The target is the IIA component of a glucose-subfamily PTS system from Thermoanaerobacteraceae.

Target sequence: MFNIFKKKTDKLLIKAPVDGDVVEIVDVPDEVFAQKLIGDGVAVIPEADIFVSPVDGIVTAVFPTKHAIGIRTKEGIEVMIHVGIDTVKLNGEGFVTFVTEGDKVKVGDKLLKIERTLIKSKAKSLVSPIVVTNMDRIKEFKKMTGKATAGQTVVIEAVI

Starting binder sequence: MTEEEVMKLKLKILRKNIKILKKNAKKGVIYMLVKMTDALMSIKPEDYDSPEEAAEEIKKTDKKLQKLLKKFLKKQKQ

Co-folded model of the target and the binder:
Amino acid sequence: MFNIFKKKTDKLLIKAPVDGDVVEIVDVPDEVFAQKLIGDGVAVIPEADIFVSPVDGIVTAVFPTKHAIGIRTKEGIEVMIHVGIDTVKLNGEGFVTFVTEGDKVKVGDKLLKIERTLIKSKAKSLVSPIVVTNMDRIKEFKKMTGKATAGQTVVIEAVI
Amino acid sequence: MTEEEVMKLKLKILRKNIKILKKNAKKGVIYMLVKMTDALMSIKPEDYDSPEEAAEEIKKTDKKLQKLLKKFLKKQKQ
């Protein structure tokens, strides 16, 4: 280890979980996300069907309805991906998961596949929040919007 | 009572319960966050004869969530 420097600034990079357009969390059509009650983050309007892990970590939650996944990083940061808005009511229709609780994942590993046309026809929105739920662990939090590529584009830069 | 006031009630209840959860739980936090949120946000005023009836369902749901949250937090001490 070298870099003395590696000064202790621990940076966590959170990547886009899906190809699409990243928008601000306050613009999500759901007041719980828009008012950041669950946590702070961004959202992605998906342009593809495969969602991948935005971080290295352990899967801590996969919902029975398959619309939300939680991942905890080694630093203890909890990241939630919520696919679409009002998608719990589809009861898993249009979702296929590739992971289960306890799985170790790396950035870019497949988490779930969605059927966008079906979900778009039945849900309020495809806009999919990505939030850090334990913001008290975060010292600095930088969010990036615009076009994103799954597993590559940094959408959140967090100093712990 | 307005639909806006119904939404404010949901958010007030959620904010309170989320604060309790995050302060007291070490495991399963994301699962409970989504479970509580989905339960309350699924109550749509347009599905009821009046905003007052939606608010009553919200209050009943909060009572159920309080019991669930207490049971969940008891397990955290194990």

All structures and binding outcomes here are computed predictions, with no experiment behind them.

## Mutant 1: Ile30Thr/Asp38Lys

Following Ile30Thr/Asp38Lys, predicted binding is greatly reduced. Both positions lie in the binder's second helix. Ile30 rests on target Gly70, Glu78, Met80 and Thr133; the smaller threonine hydrogen-bonds to Glu78 and Thr133 but leaves Gly70. Lys38 abandons a hydrogen bond to target His67 and packing on Val88 for a salt bridge with Asp30. The binder shifts, and its first helix loses hold of target Glu31 and Gln35, so the new polar contacts may come at the expense of overall fit. The starting sequence remains the working design.

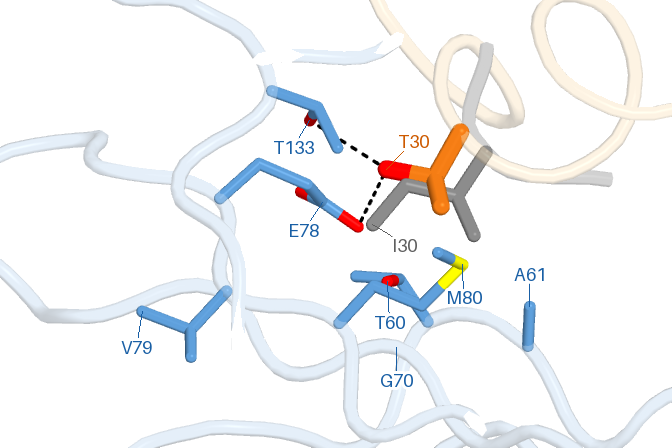
Ile30Thr near target Gly70, Glu78, Met80 and Thr133, with the old side chain in gray, the new one in orange and target residues in blue. Here and below, any dashes link polar atoms that lie close in one sampled model; only those that persist from model to model count as bonds in the text.

## Mutant 2: Leu11Phe/Lys22Asp

Swapping in Leu11Phe/Lys22Asp is expected to leave a much weaker binder. In the first helix, Phe11 keeps target Glu31 but trades Val32 for Gln35 and Leu37, while binder Arg15 loses its hydrogen bond to Gln35. Lys22 donates hydrogen bonds to the backbone of target Ile38 and Thr133. Aspartate is too short and cannot donate in this way, and it makes no lasting contact, which plausibly contributes to the loss.

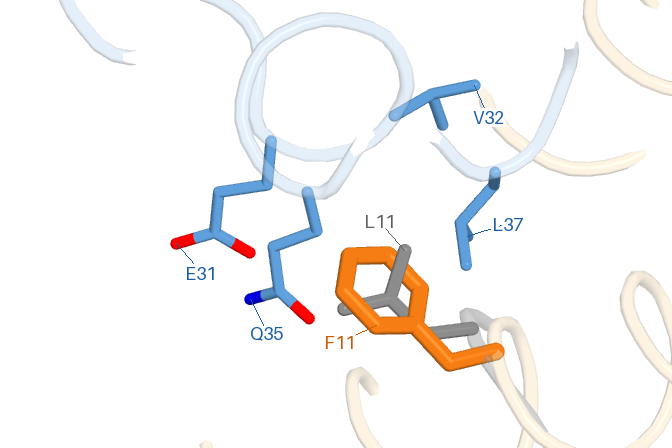
Leu11Phe beside target Glu31, Val32, Gln35 and Leu37.

## Mutant 3: Met7Phe/Lys35Arg

For Met7Phe/Lys35Arg, we expect weaker binding than the working design's. Phe7, in the first helix, lies against target Glu31 just as methionine does. Arg35, in the second, only grazes target Phe63, like the lysine before it. Binder Leu14 even gains packing on target Val32 and Leu37, so the contacts do not explain the decline.

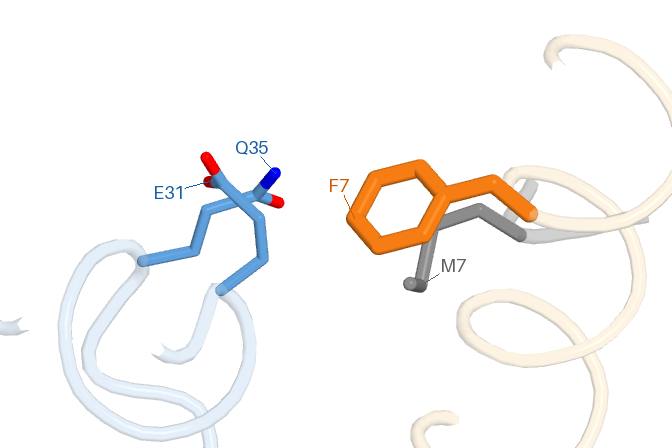
Met7Phe with target Glu31 and Gln35.

## Mutant 4: Met7Tyr/Val34Gln

According to the model, Met7Tyr/Val34Gln likely diminishes binding sharply. Tyr7 no longer holds target Glu31. Val34, in the second helix, sits on a hydrophobic patch formed by target Phe63, Ala68 and Met80. Glutamine keeps only Phe63 and reaches out to hydrogen-bond with His82, while binder Asp38 loses its bond to target His67. A polar amide is probably a poor substitute for valine on this patch.

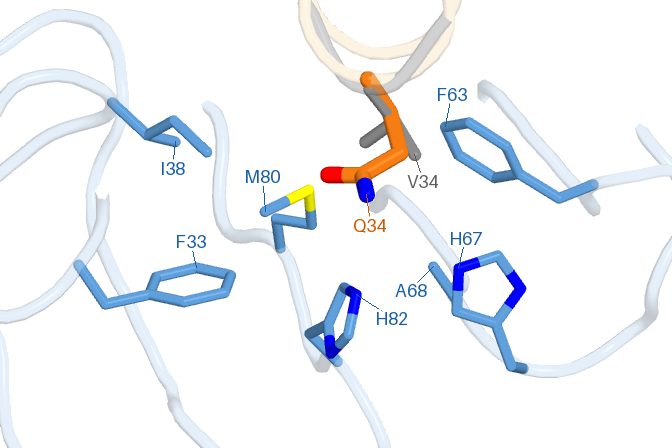
Val34Gln among target Phe63, His67, Ala68, Met80 and His82.

## Mutant 5: Ile30Arg/Leu33Ile/Val34Tyr

With Ile30Arg/Leu33Ile/Val34Tyr, predicted binding falls steeply. The model cannot place this binder reliably, so its contacts cannot be read. In the working design, these second-helix residues cover the target surface around Phe63, Met80 and Thr133. A long, charged arginine and a bulky tyrosine may simply not fit where compact aliphatic side chains do.

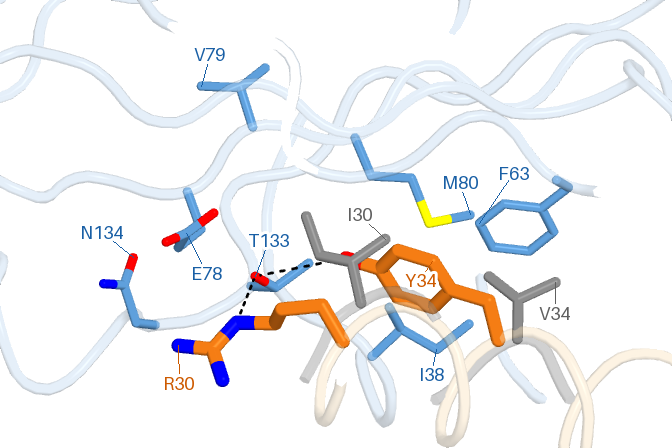
Ile30Arg and Val34Tyr with target Phe63, Glu78, Met80 and Thr133.

## Mutant 6: Thr37Ile/Asp38Tyr

Introducing Thr37Ile/Asp38Tyr should, by prediction, make a far weaker binder. In the second helix, Ile37 adds target Ile38 to threonine's contact with Val32. Tyr38 stays on target Val88 but lacks the hydrogen bond to His67, and binder Val34 comes away from target Ala68. One reading is that a large ring at position 38 keeps the helix from settling.

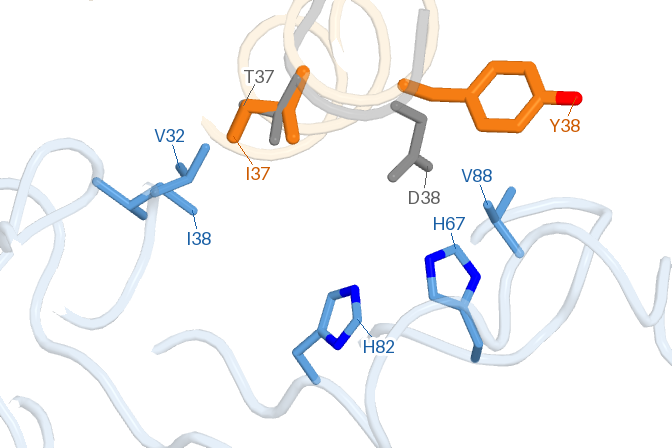
Thr37Ile and Asp38Tyr near target Val32, Ile38, His67 and Val88.

## Mutant 7: Arg15Val/Asp38Glu

The Arg15Val/Asp38Glu mutant is expected to bind much more weakly than the working design. Val15 retains packing on target Leu37 but cannot hydrogen-bond to Gln35. Glu38 preserves aspartate's contacts with target His67 and Val88, yet binder Val34 again loses target Ala68. Every longer residue at position 38 so far appears in a mutant that fares badly, suggesting limited room, although each comes with another mutation.

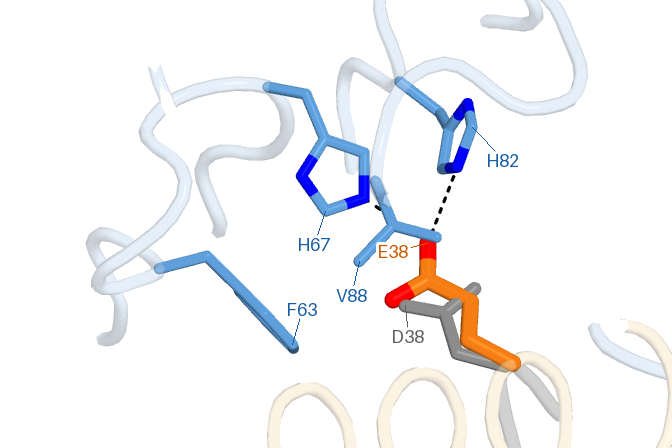
Asp38Glu with target Phe63, His67, His82 and Val88.

## Mutant 8: Met7Lys/Tyr31Val/Thr37Phe

The model suggests that Met7Lys/Tyr31Val/Thr37Phe diminishes binding. Lys7 only brushes target Glu31, and Val31, in the second helix, still meets target Phe63 but with a smaller side chain. Phe37 extends beyond target Val32 to Asp30, Phe33 and His82. There is evidently space for a ring at position 37, though any benefit may be masked by the changes at 7 and 31.

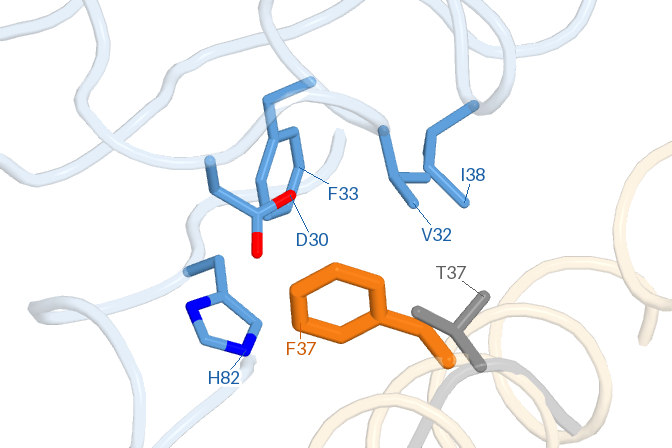
Thr37Phe among target Asp30, Val32, Phe33, Ile38 and His82.

## Mutant 9: Ile18Val/Ile30Met

After Ile18Val/Ile30Met, predicted binding is much reduced. Ile18, in the first helix, leans on target Leu37, which the shorter valine scarcely reaches. Met30 keeps isoleucine's partners and adds target Val79, but binder Val34 loses target Ala68. Both mutations conserve hydrophobicity, so side-chain length and shape probably matter at one or both sites.

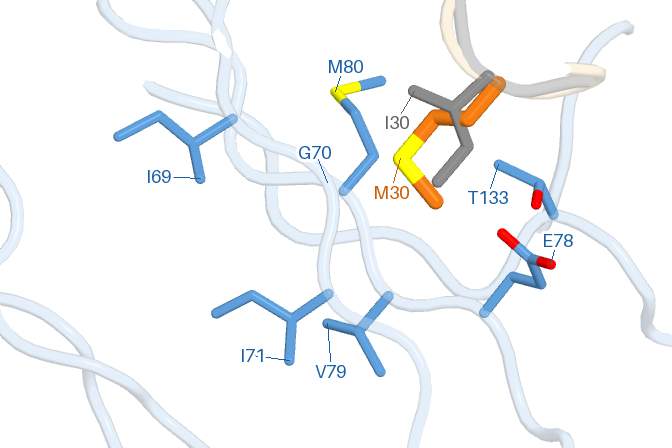
Ile30Met near target Gly70, Glu78, Val79, Met80 and Thr133.

## Mutant 10: Leu11Tyr/Thr37His/Lys44Arg

Swapping in Leu11Tyr/Thr37His/Lys44Arg is expected to give a stronger binder. Tyr11 leaves target Glu31 and Val32 for Leu37 and a hydrogen bond with Gln35. His37 packs against target Asp30, Val32, Phe33 and Ile38 and hydrogen-bonds to Asp30, so its polar ring seems suited to a site that mixes hydrophobic groups with a carboxylate. Arg44, in the loop after the second helix, keeps the salt bridge to target Asp86 but approaches the like-charged Lys89. All three mutations enter the working design.

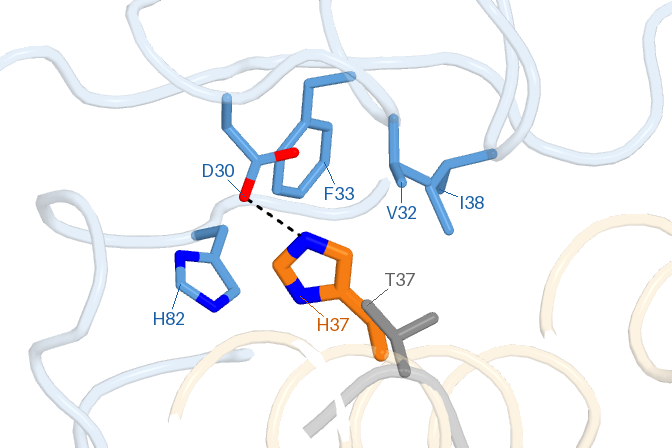
Thr37His among target Asp30, Val32, Phe33, Ile38 and His82.

## Mutant 11: Tyr11Leu/Lys35Tyr

For Tyr11Leu/Lys35Tyr, we expect binding to be stronger than the working design's. The restored Leu11 gives up the hydrogen bond to target Gln35 and returns to Glu31 and Val32. Tyr35 makes only glancing contact with target Phe63, where lysine packs in the preceding design. Leucine may fit its site better, but the contacts offer no clear reason for the gain. Both mutations are carried forward.

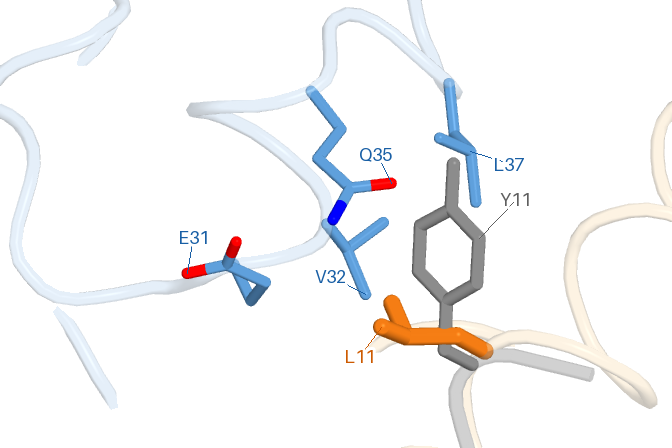
Tyr11Leu beside target Glu31, Val32, Gln35 and Leu37.

## Mutant 12: Lys8Glu/Lys71Glu

From what the model says, Lys8Glu/Lys71Glu likely has little effect on binding. Position 8 is in the first helix and position 71 in the third, and neither holds the target before or after. A few contacts rearrange elsewhere, but charge reversal away from the interface appears to be tolerated. The working design is unchanged.

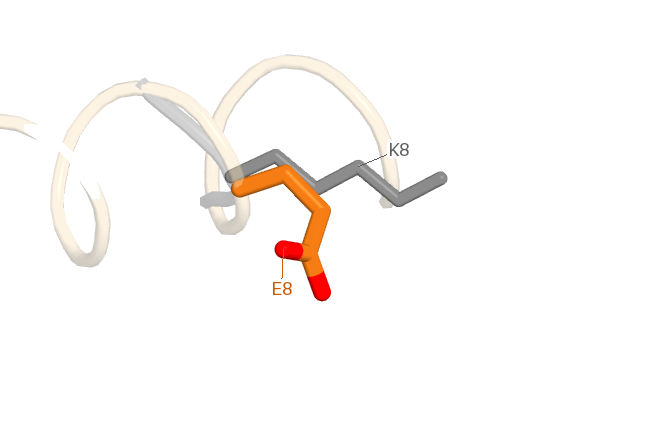
Lys8Glu, with no target residue close enough to be drawn.

## Mutant 13: Tyr35Lys/His37Thr

Following Tyr35Lys/His37Thr, predicted binding is greatly reduced. Both mutations restore starting residues. Position 35 only skims target Phe63 either way. Thr37 keeps target Val32 and Ile38 but loses Phe33 and both the packing and the hydrogen bond at Asp30. This points to the histidine as an important residue, although the tyrosine is removed at the same time.

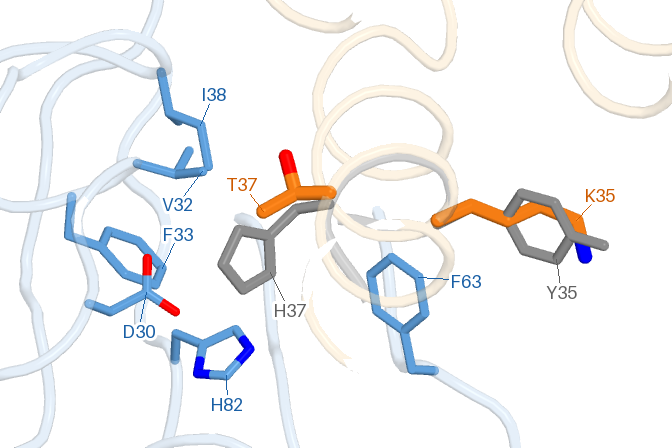
His37Thr and Tyr35Lys with target Asp30, Val32, Phe33, Ile38 and Phe63.

## Mutant 14: His37Tyr/Lys71Glu

Substituting His37Tyr/Lys71Glu is expected to leave an about equally good binder. Tyr37 reproduces histidine's packing and its hydrogen bond to target Asp30, and also touches His82. Glu71 remains clear of the target. Some contacts with target Lys89 lapse, as does a hydrogen bond from binder Asp38 to target His82. Position 37 seems to accept either ring bearing a hydrogen-bond donor, and the working design keeps histidine.

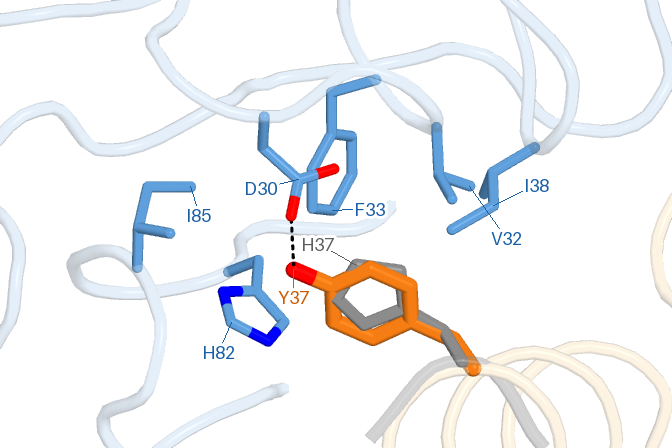
His37Tyr among target Asp30, Val32, Phe33, Ile38 and His82.

## Mutant 15: Ile30Leu/Met41Phe/Arg44Lys

For Ile30Leu/Met41Phe/Arg44Lys, we expect weaker binding than the working design's. Leu30 keeps isoleucine's partners, Phe41 in the second helix stays on target Val32, and Lys44 still pairs with target Asp86. The losses are indirect: binder Leu11 leaves target Val32, Lys22 loses the backbone of target Ile38, and Val34 leaves target Ala68. Altered shapes at 30 or 41 may disturb how the helices sit.

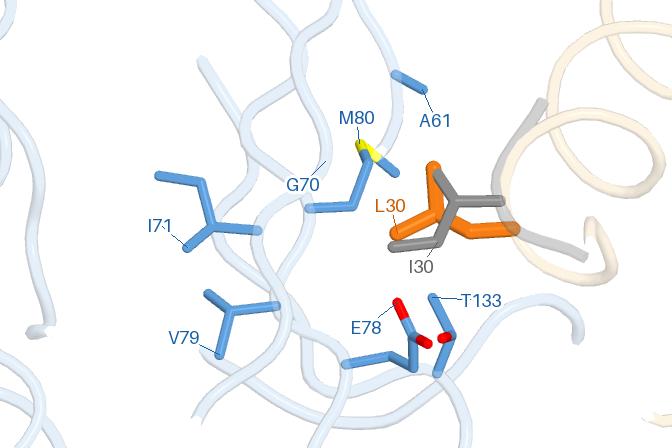
Ile30Leu near target Ala61, Gly70, Glu78, Met80 and Thr133.

## Mutant 16: Arg15Lys/Tyr31Lys/Leu33Lys

The model indicates that Arg15Lys/Tyr31Lys/Leu33Lys likely weakens binding. Lys15 keeps target Leu37 but not the hydrogen bond to Gln35. Lys31 stays on target Ala61 and Phe63, exchanging Pro64 for a salt bridge with Glu101. Where Leu33 packs on target Thr133, Lys33 hydrogen-bonds to the backbone of Ile38 and Thr133, and binder Lys22 loses those same bonds. The new lysine thus appears to displace an existing interaction rather than add one.

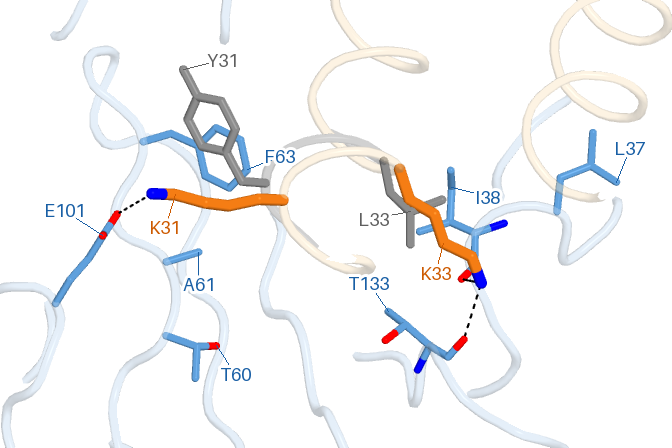
Tyr31Lys and Leu33Lys with target Ile38, Ala61, Phe63, Glu101 and Thr133.

## Mutant 17: Asp38Ala/Arg44Lys

Following Asp38Ala/Arg44Lys, predicted binding is enhanced. Ala38 stays on target Val88 while giving up hydrogen bonds to His67 and His82, and binder Leu33 gains target Met80. Lys44 retains the salt bridge to target Asp86 without arginine's close approach to Lys89, though other binder contacts with Lys89 also disappear. Burying a carboxylate may cost more than its hydrogen bonds repay, and easing charge repulsion could help too. Both mutations join the working design.

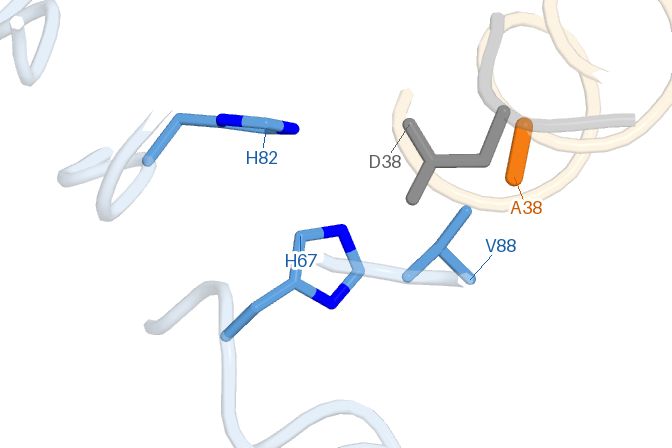
Asp38Ala with target His67, His82 and Val88.

## Mutant 18: Arg15His/Ala38Ser

Swapping in Arg15His/Ala38Ser should leave predicted binding about the same. His15 packs on target Leu37 without hydrogen-bonding to Gln35, which suggests that this bond is dispensable. Ser38 touches target Val88 as alanine does, consistent with a site that favors small residues. Neither mutation is kept.

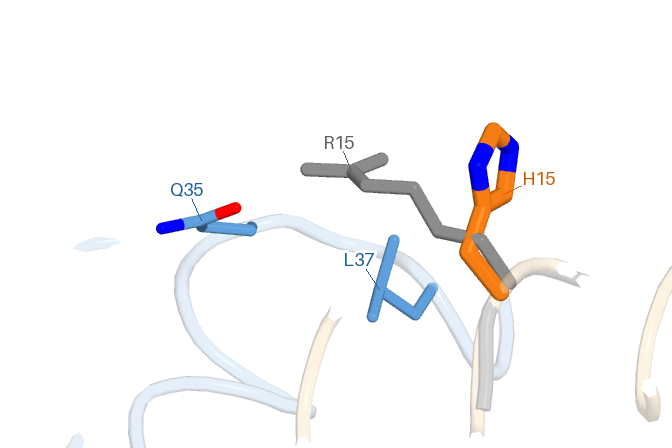
Arg15His beside target Gln35 and Leu37.

## What the predictions favor

The best design is mutant 17, which differs from the start by Lys35Tyr/Thr37His/Asp38Ala. Its interface is modelled with confidence, and it is predicted to bind far better than the starting binder.

Final binder sequence: MTEEEVMKLKLKILRKNIKILKKNAKKGVIYMLVYMHAALMSIKPEDYDSPEEAAEEIKKTDKKLQKLLKKFLKKQKQ

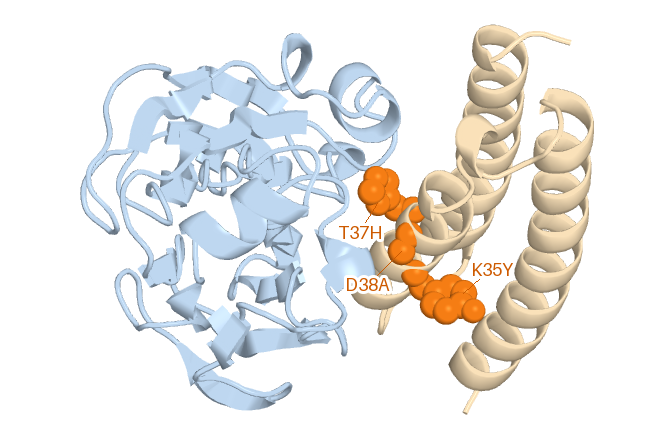
The final complex, with the target in pale blue, the binder in pale orange and the side chains that differ from the start as orange spheres.

Because mutations always come in groups, the preferences at individual positions are inferences. The binder's second helix carries much of the interface. The predictions favor compact, branched hydrophobic residues at Ile30 and Val34, over the target patch of Phe63, Ala68, Gly70 and Met80, flanked by Tyr31, Leu33 and Tyr35. Position 37 does best with histidine or tyrosine, a ring that packs on target Val32, Phe33 and Ile38 while hydrogen-bonding to Asp30. Position 38, facing target Val88, does best with a small, uncharged residue such as alanine or serine.

Around this core, the predictions favor keeping Met7, Leu11, Ile18 and Met41 against the target's Glu31, Val32 and Leu37. They also favor a lysine at 22 to reach the target backbone at Ile38 and Thr133, and a positive charge at 44 to pair with target Asp86. Position 15 accepts arginine or histidine against target Leu37.

The changes to avoid are polar or bulky replacements at 30 and 34, long side chains at 38, a return to threonine at 37, and anything that removes or displaces the bonds made by Lys22. Against this target, a new hydrogen bond or salt bridge is unlikely to improve predicted binding if it disturbs the packing around it.